# Side-chain replacements in an antibody against a DUF7674 domain-containing protein

The target was a DUF7674 domain-containing protein from Dyadobacter.

Target sequence: MITQFQIIGLLKHELPKMNGKAYFSEIPRAFSSIHASIYCLSDFTRKNLESKHFKTARKCFALAEKIYLDGDIMVQLLIERVFIDSLILEKTIKGKNHLETLIPPVLQKIYLTHQEQISPSHT

Starting antibody Fv, numbered sequentially along each chain: VH: EVKLVESGGGLVQPGGSLRLSCATSGFTDDVQFIAWVRQPPGKALEWLAFIFYSDKDETTDYSASVKGRFTISRDNSQSILYLQMNTLRAEDSATYYCARDYYRTLYLEYWGQGTLVTVSA VL: QVLMTQTPLSLPVSLGDQASISCRSSQSLGKGIGLLYLEWYLQKPGQSPKLLIYKALFRFSGVPDRFSGSGSGTDFTLKISRVEAEDLGVYYCFQSLAFLGTFGGGTKLEIK

The predicted pose of the binder on its target:
Amino acid sequence: MITQFQIIGLLKHELPKMNGKAYFSEIPRAFSSIHASIYCLSDFTRKNLESKHFKTARKCFALAEKIYLDGDIMVQLLIERVFIDSLILEKTIKGKNHLETLIPPVLQKIYLTHQEQISPSHT
Amino acid sequence: EVKLVESGGGLVQPGGSLRLSCATSGFTDDVQFIAWVRQPPGKALEWLAFIFYSDKDETTDYSASVKGRFTISRDNSQSILYLQMNTLRAEDSATYYCARDYYRTLYLEYWGQGTLVTVSA
Amino acid sequence: QVLMTQTPLSLPVSLGDQASISCRSSQSLGKGIGLLYLEWYLQKPGQSPKLLIYKALFRFSGVPDRFSGSGSGTDFTLKISRVEAEDLGVYYCFQSLAFLGTFGGGTKLEIK
């Protein structure tokens, strides 16, 4: 089982550009360190998808999958709630066919099930 | 098909104890998220506690208003969750709901009808 | 501990009016689409609460398109473009930032 410190270390090592931004000012203070790390991973992934940096986005999905498979129940719920759900609600990521092929199979059921329940309330 | 039914409410004296039940059915997910929420008459909803559980893991937490006095437990053979309420006070008088998410979303999609607890001398 | 403040406490309307309900949190509930940890619930008289808006901006399945959510950070709004009789009840904002969330104090939408 992967620990909170191992997840933070993994993300810092594999995604050094994610840590070069002022994300700390954007992160809610109520977040635990692991919650904040997954929030940053989610935001970084979305930004790379929007910029069509698909190689980086695929790396982000691979890291999310590793964290999910190795994590405890709380870590798994954070990947589902924070990482996956942020993707199904984003209209500006309109390469939807690409997104569905980028999501690892282990996470696809969560993505598809949640996607069918929600629609945007404004543009 | 998904259903939650609360029971066990009633009249109890201050300092007393009461155990509420939440019977669940229609869930096939390997991880369960269930919350207890209360509503005093004519007042706002208050989130009290939650449980995440599977066959391998269980995590609970409680709001400051009830921590140390209330405890979630479960009977997996009957798909029942319990809320043990000890050292009851007048401000604990409320309708108590159990509620759960839709397939790991953590928003409360399914709610029971509630059970009334009255703490009065 | 995240405190949630709703205004107004009571909102009298005529059918067909636009209604607007505000929610303010004591700390940021996030930034960016899909990363906002605020929900809106409606509790009709004698009923259990029902989810209307998920993550500040998104209608839950079956919610009419006259409902919309907006906001970020600490300030959030629920709007109803044309109030109907079935919309009457008490509206709650809810922070979902921590697993142990917090409801706002409620806003009662009622006929003048």
């Amino acid at each position: 089982m992967i620990t909170q410190f191992q997840i933070i270390g993994l993300l810092k090592h594999e995604l050094p550009k994610m840590n070069g931004k002022a994300y700390f000012s954007e992160i809610p203070r109520a977040f635990s360190s692991i919650h904040a790390s997954i929030y940053c991973l989610s935001d970084f992934t979305r930004k790379n998808l929007e910029s069509k940096h698909f190689k980086t986005a695929r790396k982000c999905f691979a890291l999310a999958e590793k964290i999910y498979l190795d994590g405890d129940i709380m870590v798994q719920l954070l990947i589902e709630r924070v990482f996956i759900d942020s993707l199904i609600l984003e209209k500006t990521i309109k390469g939807k066919n690409h997104l569905e092929t980028l999501i690892p199979p282990v996470l696809q059921k969560i993505y598809l099930t949640h996607q069918e329940q929600i629609s945007p309330s404004h543009t | 098909e998904v259903k939650l039914v609360e029971s066990g409410g009633g009249l109890v004296q201050p300092g007393g104890s009461l155990r509420l039940s939440c019977a669940t059915s229609g869930f096939t997910d390997d991880v369960q998220f269930i919350a207890w929420v209360r509503q005093p008459p004519g007042k706002a909803l208050e989130w009290l506690a939650f449980i995440f559980y599977s066959d391998k893991d269980e995590t609970t937490d409680y709001s400051a208003s009830v921590k140390g006095r209330f405890t979630i437990s479960r009977d997996n053979s009957q798909s029942i969750l319990y809320l043990q309420m000890n050292t009851l006070r007048a401000e604990d008088s409320a309708t108590y709901y159990c509620a759960r998410d839709y397939y790991r979303t953590l928003y409360l999609e399914y709610w029971g009808q509630g059970t009334l607890v009255t703490v009065s001398a | 501990q995240v405190l949630m403040t709703q205004t107004p406490l009571s909102l009298p309307v005529s059918l067909g009016d636009q209604a607007s309900i505000s929610c303010r949190s004591s700390q940021s509930l996030g930034k960016g689409i899909g990363l906002l940890y605020l929900e809106w619930y409606l509790q009709k008289p004698g009923q259990s609460p029902k989810l209307l808006i998920y993550k500040a901006l998104f209608r839950f399945s079956g919610v009419p398109d006259r409902f919309s959510g907006s906001g970020s950070g600490t300030d959030f709004t629920l709007k109803i473009s044309r109030v109907e009789a079935e919309d009457l009840g008490v509206y709650y904002c809810f922070q979902s930032l921590a697993f142990l969330g917090t409801f706002g104090g409620g806003t009662k939408l009622e006929i003048k």

All structures and outcomes below were predicted by computer, and none was tested experimentally.

## 1. Heavy-chain R104G and light-chain G30S

Heavy-chain Arg104, in CDR-H3, formed a salt bridge with target Glu80 and lay against Leu77 and Ile110. Light-chain Gly30 grazed target Pro28 and Tyr39.

The predicted effect was strongly negative, and the starting antibody remained the parent sequence. No reliable binding mode emerged. Losing arginine's charge and long aliphatic stem was the likelier cause, although the replacements were not separated.

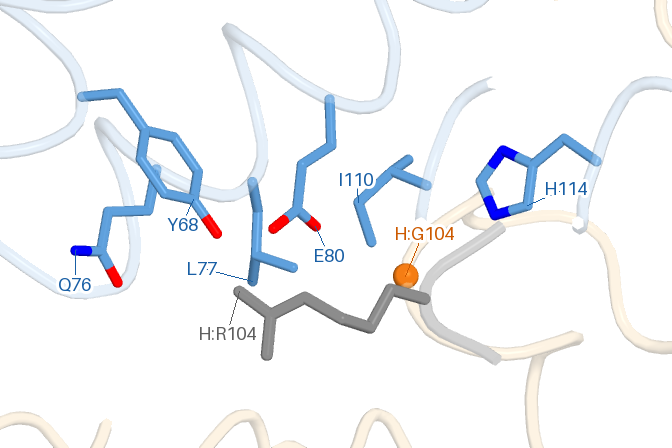
Heavy-chain R104G, laid onto the earlier pose near target Leu77, Glu80 and Ile110, with the old side chain gray, the new one orange and target residues blue. In every panel, a dashed line is a polar contact in that particular model; the text goes by what most predictions agree on, which may be fewer bonds.

## 2. Light-chain Y54I

Tyr54, a framework residue, rested on target Leu89 and Ile118.

The prediction was essentially unchanged, and the parent sequence was kept. Isoleucine retained only the Ile118 contact, and nearby hydrogen bonds to target Pro120 and Ser121 disappeared, suggesting that neither they nor the ring were essential.

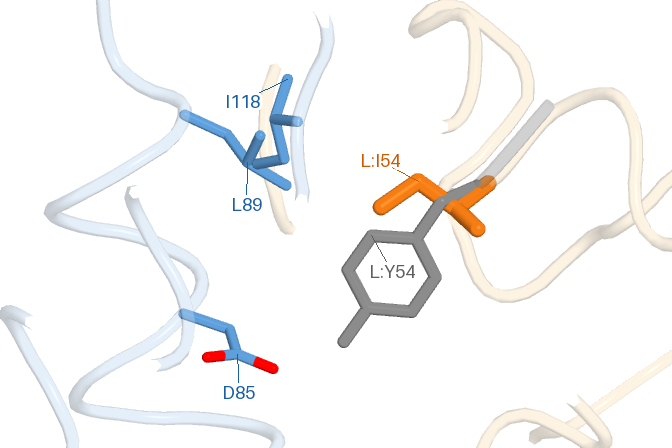
Light-chain Y54I with target Asp85, Leu89 and Ile118.

## 3. Light-chain Y37N

Tyr37, in CDR-L1, packed against target Phe31, Tyr39 and Val82.

This design was predicted to bind more weakly and was dropped. Asparagine merely brushed target Arg81, and was probably too short and polar to cover the hydrophobic patch.

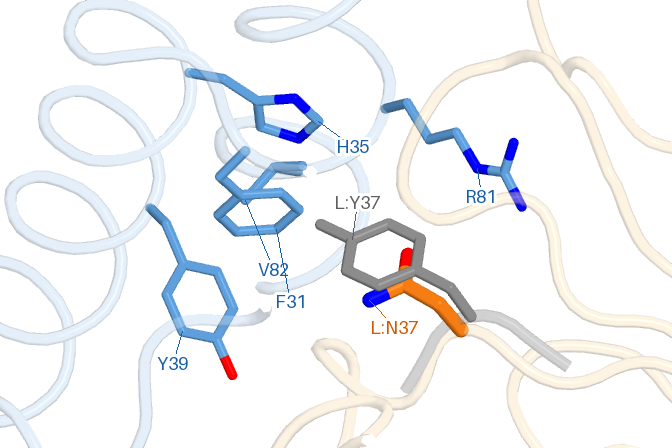
Light-chain Y37N with target Phe31, Tyr39, Arg81 and Val82.

## 4. Heavy-chain F52Y/Y107V and light-chain G30E/I33V

Heavy-chain Phe52 covered target Met74 and Leu77, while Tyr107 skimmed Gln117. Light-chain Gly30 made little contact, and Ile33 met target Leu89 and Glu90, its backbone bonding to Arg46.

The design underperformed severely in silico and was discarded. It had no dependable pose from which to identify a cause.

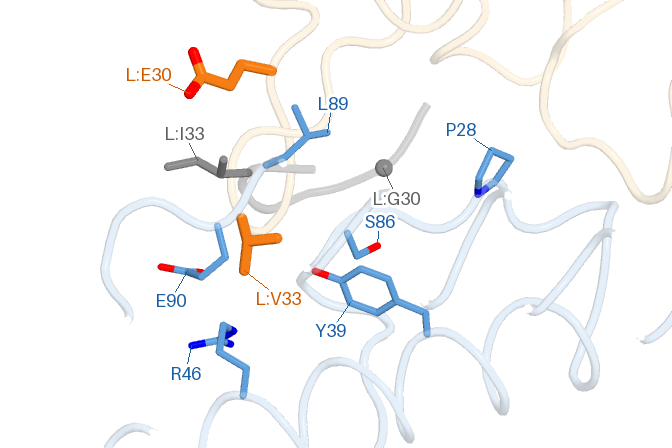
Light-chain G30E/I33V with target Pro28, Tyr39, Arg46, Leu89 and Glu90.

## 5. Heavy-chain D57E

Asp57, in CDR-H2, touched target Ile73.

The design came out ahead in the prediction and became the parent sequence. Glutamate packed against target Asp72 and Ile73 and hydrogen-bonded to the Ile73 backbone. The reach of one extra methylene apparently outweighed the repulsion from Asp72.

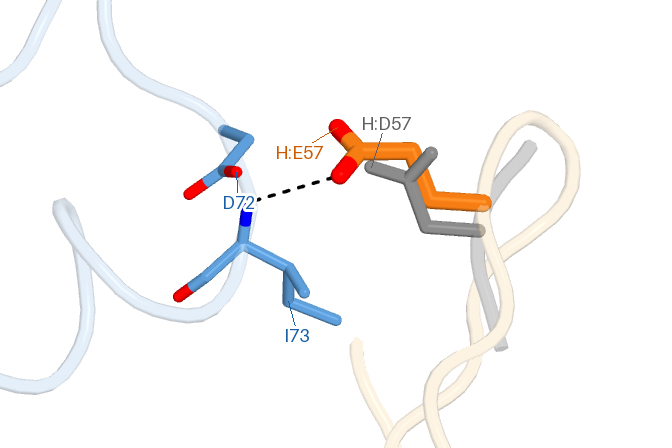
Heavy-chain D57E with target Asp72 and Ile73.

## 6. Light-chain L35I/Y54F/L97I/F99Y

Leu35 contacted target Tyr39 and Ser86, and Tyr54 contacted Ile118. In CDR-L3, Leu97 lay on target Pro28, Ala30 and Phe31, and Phe99 on Met74 and Leu78.

Predicted binding was much weaker, so the parent sequence stood. Ile35 lost both partners, Ile97 lost target Ala30 and a backbone bond to His35, and Tyr99 lost Leu78. These conservative replacements may together have loosened a shape-sensitive fit.

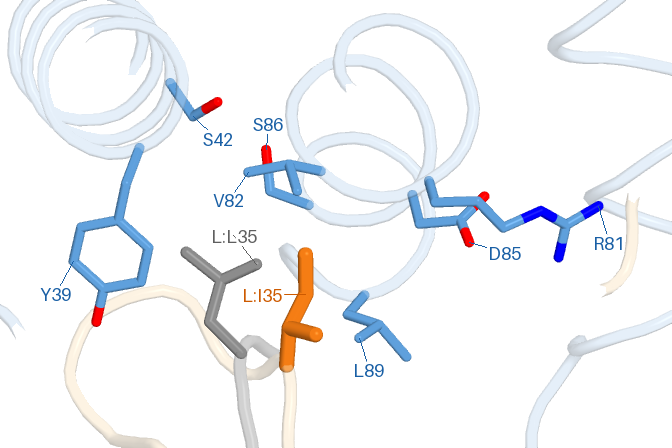
Light-chain L35I with target Tyr39, Val82, Ser86 and Leu89.

## 7. Light-chain Y37F/A98N

Tyr37 now lay against target Phe31, Tyr39 and Arg81, while Ala98 scarcely reached Arg81.

The predicted effect was positive, and both replacements were carried forward. Phe37 kept an aromatic ring against target Phe31, Tyr39 and Val82. Asn98 packed on Phe31 and hydrogen-bonded to His35 and the backbone of Ala30 and Ser32. That network plausibly helped, although neither replacement was tested alone.

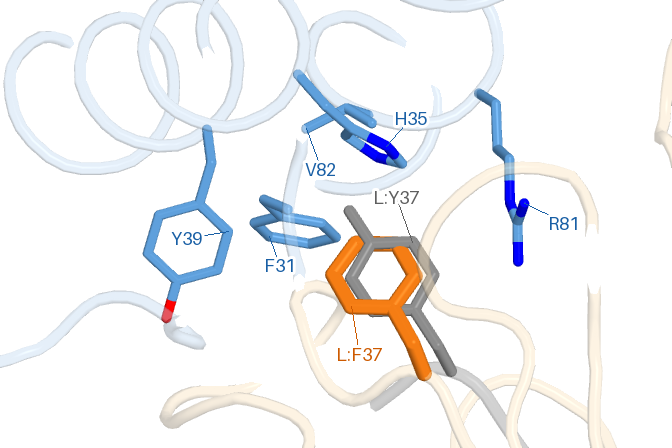
Light-chain Y37F with target Phe31, His35, Tyr39 and Val82.

## 8. Heavy-chain F52V and light-chain L29I/K31L/I33S

Heavy-chain Phe52 touched target Leu77. Light-chain Leu29 grazed target Pro28, the Lys31 backbone bonded to Tyr39, and Ile33 met Arg46, Leu89, Glu90 and Ile93.

The design outperformed the parent sequence in silico and replaced it. In a shifted pose, heavy-chain Val52 settled on target Ile73 and Met74. Light-chain Leu31 packed against target Ile27, Phe31 and Tyr39, Ser33 hydrogen-bonded to Glu90, and Ile29 stayed peripheral. Better matching of nonpolar and polar surfaces may explain the collective gain.

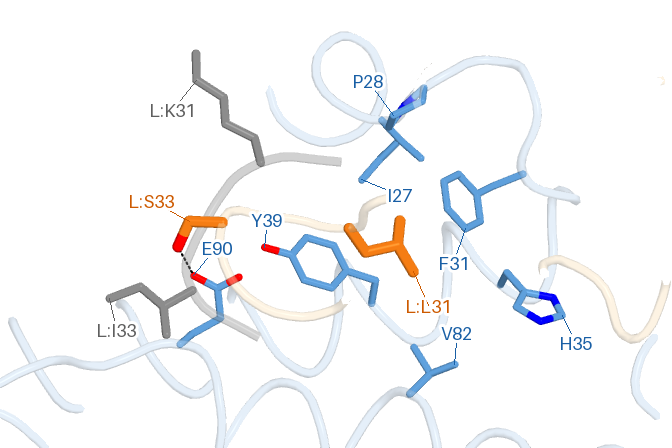
Light-chain K31L/I33S with target Ile27, Phe31, Tyr39 and Glu90.

## 9. Heavy-chain S54N and light-chain S28P/S33F/L57Y

Heavy-chain Ser54 skimmed target Ile73. Light-chain Ser28 touched target Pro28, Ser33 bonded to Glu90, and Leu57 brushed His122 and Thr123.

The design came out level in the prediction and was not adopted. Heavy-chain Asn54 packed on target Ile73, while light-chain Pro28 preserved its contact and Tyr57 had no stable partner. Phe33 kept the backbone bond to target Glu90, hinting that serine's hydroxyl was dispensable.

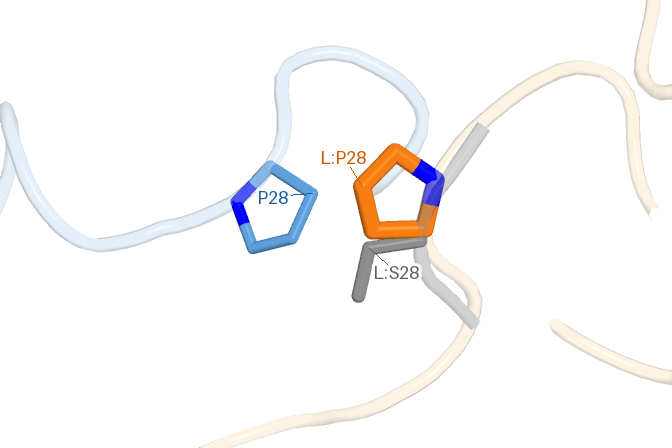
Light-chain S28P beside target Pro28.

## 10. Heavy-chain Y103M/T105S and light-chain S33L/N98K

Heavy-chain Tyr103 and Thr105 touched target Arg81 only lightly. Light-chain Ser33 bonded to target Glu90, and Asn98 to Ala30, Ser32 and His35.

This design fell behind in the prediction and was set aside. The heavy-chain positions remained marginal, and light-chain Leu33 kept its backbone bond. Lys98 lost asparagine's whole hydrogen-bond network, the most likely cost.

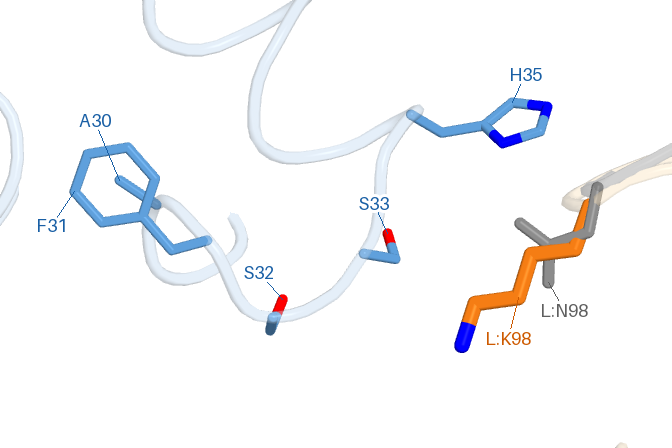
Light-chain N98K with target Ala30, Phe31, Ser32 and His35.

## 11. Heavy-chain Y103N and light-chain G30S

Heavy-chain Tyr103 grazed target Arg81, and light-chain Gly30 grazed target Pro28 and Phe31.

The predicted effect was neutral, leaving the parent sequence in place. Both new residues stayed just as peripheral. This tolerance of G30S, albeit in a different background, pointed further toward R104G as the problem in design 1.

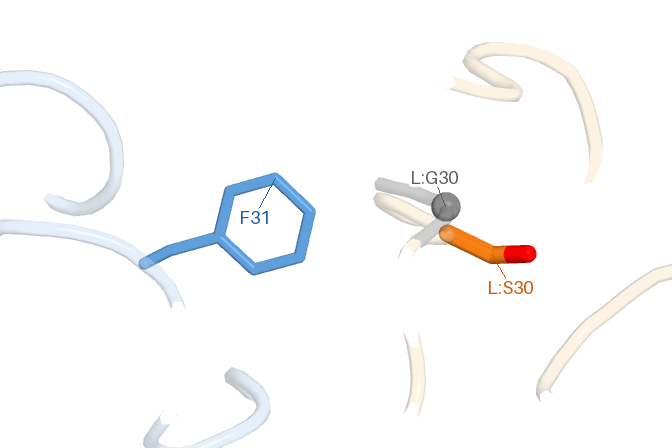
Light-chain G30S beside target Phe31.

## 12. Light-chain G30S/L31D/G34S/L97I

Gly30 lay at the interface's edge, Leu31 covered target Ile27, Phe31 and Tyr39, the Gly34 backbone bonded to Glu90, and Leu97 contacted Ala30 and Phe31.

The design was predicted to bind far more weakly and was rejected. Ser30 had no steady contact, and Ser34 bonded to target Glu90. Asp31 kept Tyr39 and met His35, but both it and Ile97 left target Phe31. Uncovering that ring and bringing a charge nearby probably contributed.

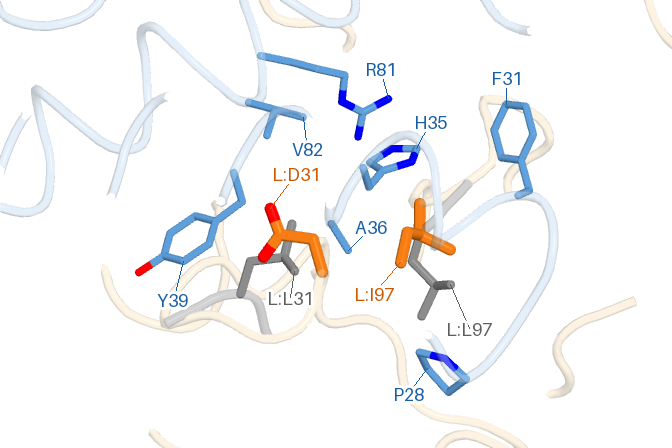
Light-chain L31D/L97I with target Phe31, His35 and Tyr39.

## 13. Heavy-chain V31L/E57D/T59S and light-chain L35I

Heavy-chain Val31 touched target Ile73, Glu57 reached Met1, Asp72 and Ile73, and Thr59 touched Met74. Light-chain Leu35 packed on target Val82 and Leu89.

The design underperformed in silico, and the parent sequence was retained. Heavy-chain Leu31 added target Leu77 and Ser59 kept Met74, but Asp57 held only Ile73. Light-chain Ile35 moved to the polar target residues Asp85 and Ser86. Shorter reach and poorer hydrophobic packing could both have mattered.

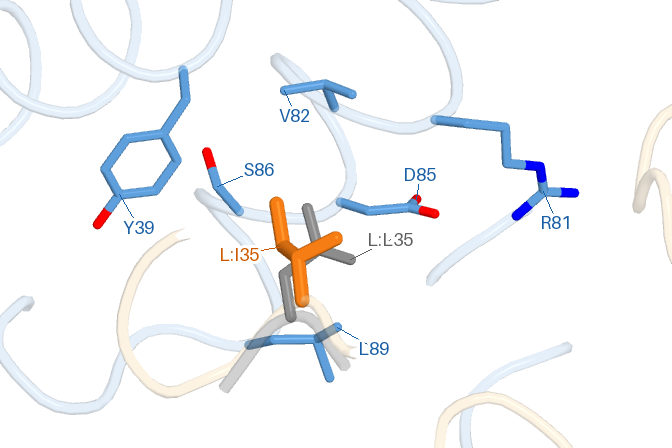
Light-chain L35I with target Val82, Asp85, Ser86 and Leu89.

## 14. Heavy-chain S54Y and light-chain L31E/G32S/Y54G

Heavy-chain Ser54 skimmed target Ile73. Light-chain Leu31 occupied the patch around target Phe31, Gly32 brushed Tyr39 and Glu90, and Tyr54 bonded to the Gln117 backbone.

The predicted effect was negative, and the design was not kept. The pose moved, with heavy-chain Tyr54 on target Ile73. Light-chain Ser32 grazed target Leu89, Gly54 lost contact, and Glu31 left the patch for Ser25. Again, an acid seemed ill suited to that nonpolar surface.

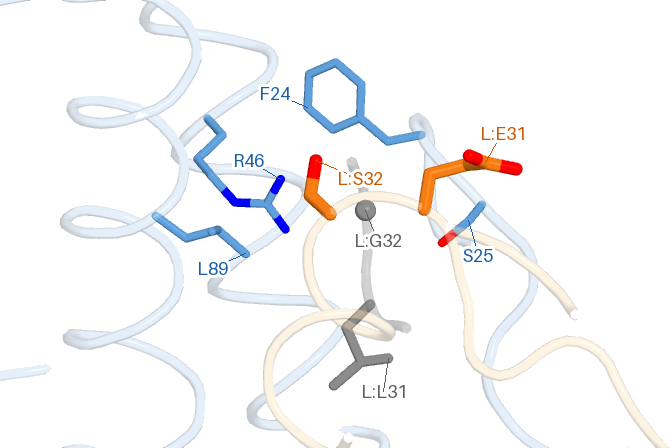
Light-chain L31E/G32S, with the old binder laid onto the new pose, near target Phe24, Ser25, Arg46 and Leu89.

## What the predictions favored

Design 8 was the best overall, with a confidently modelled interface and a large predicted advantage over the start. It carried heavy-chain F52V/D57E and light-chain L29I/K31L/I33S/Y37F/A98N.

Final sequence: VH: EVKLVESGGGLVQPGGSLRLSCATSGFTDDVQFIAWVRQPPGKALEWLAFIVYSDKEETTDYSASVKGRFTISRDNSQSILYLQMNTLRAEDSATYYCARDYYRTLYLEYWGQGTLVTVSA VL: QVLMTQTPLSLPVSLGDQASISCRSSQSIGLGSGLLFLEWYLQKPGQSPKLLIYKALFRFSGVPDRFSGSGSGTDFTLKISRVEAEDLGVYYCFQSLNFLGTFGGGTKLEIK

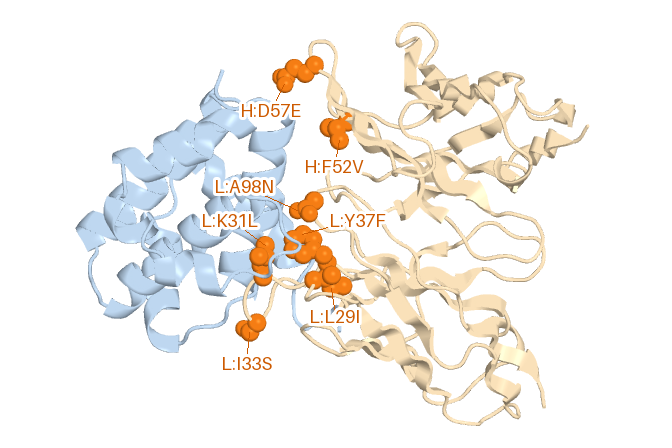
The final complex, with the target pale blue, the binder pale orange and side chains differing from the start as orange spheres.

The predictions favored nonpolar cover for target Phe31 from light-chain Leu31, Phe37 and Leu97, with Asn98 hydrogen-bonding alongside. Target Ile73, Met74, Leu77 and Leu78 formed another hydrophobic surface, served by heavy-chain Phe50, Val52 and Leu106 and light-chain Phe99. Heavy-chain Glu57 reached the target's Ile73 backbone and Arg104 paired with its Glu80, while the backbone of light-chain residues 33 and 34 engaged target Glu90.

The clearest thing to avoid was shrinking the light-chain ring at position 37 to a small polar group. On evidence from combined replacements, the predictions also disfavored removing heavy-chain Arg104 and, in the light chain, acids at 31, lysine at 98, and isoleucine in place of leucine at 35 or 97.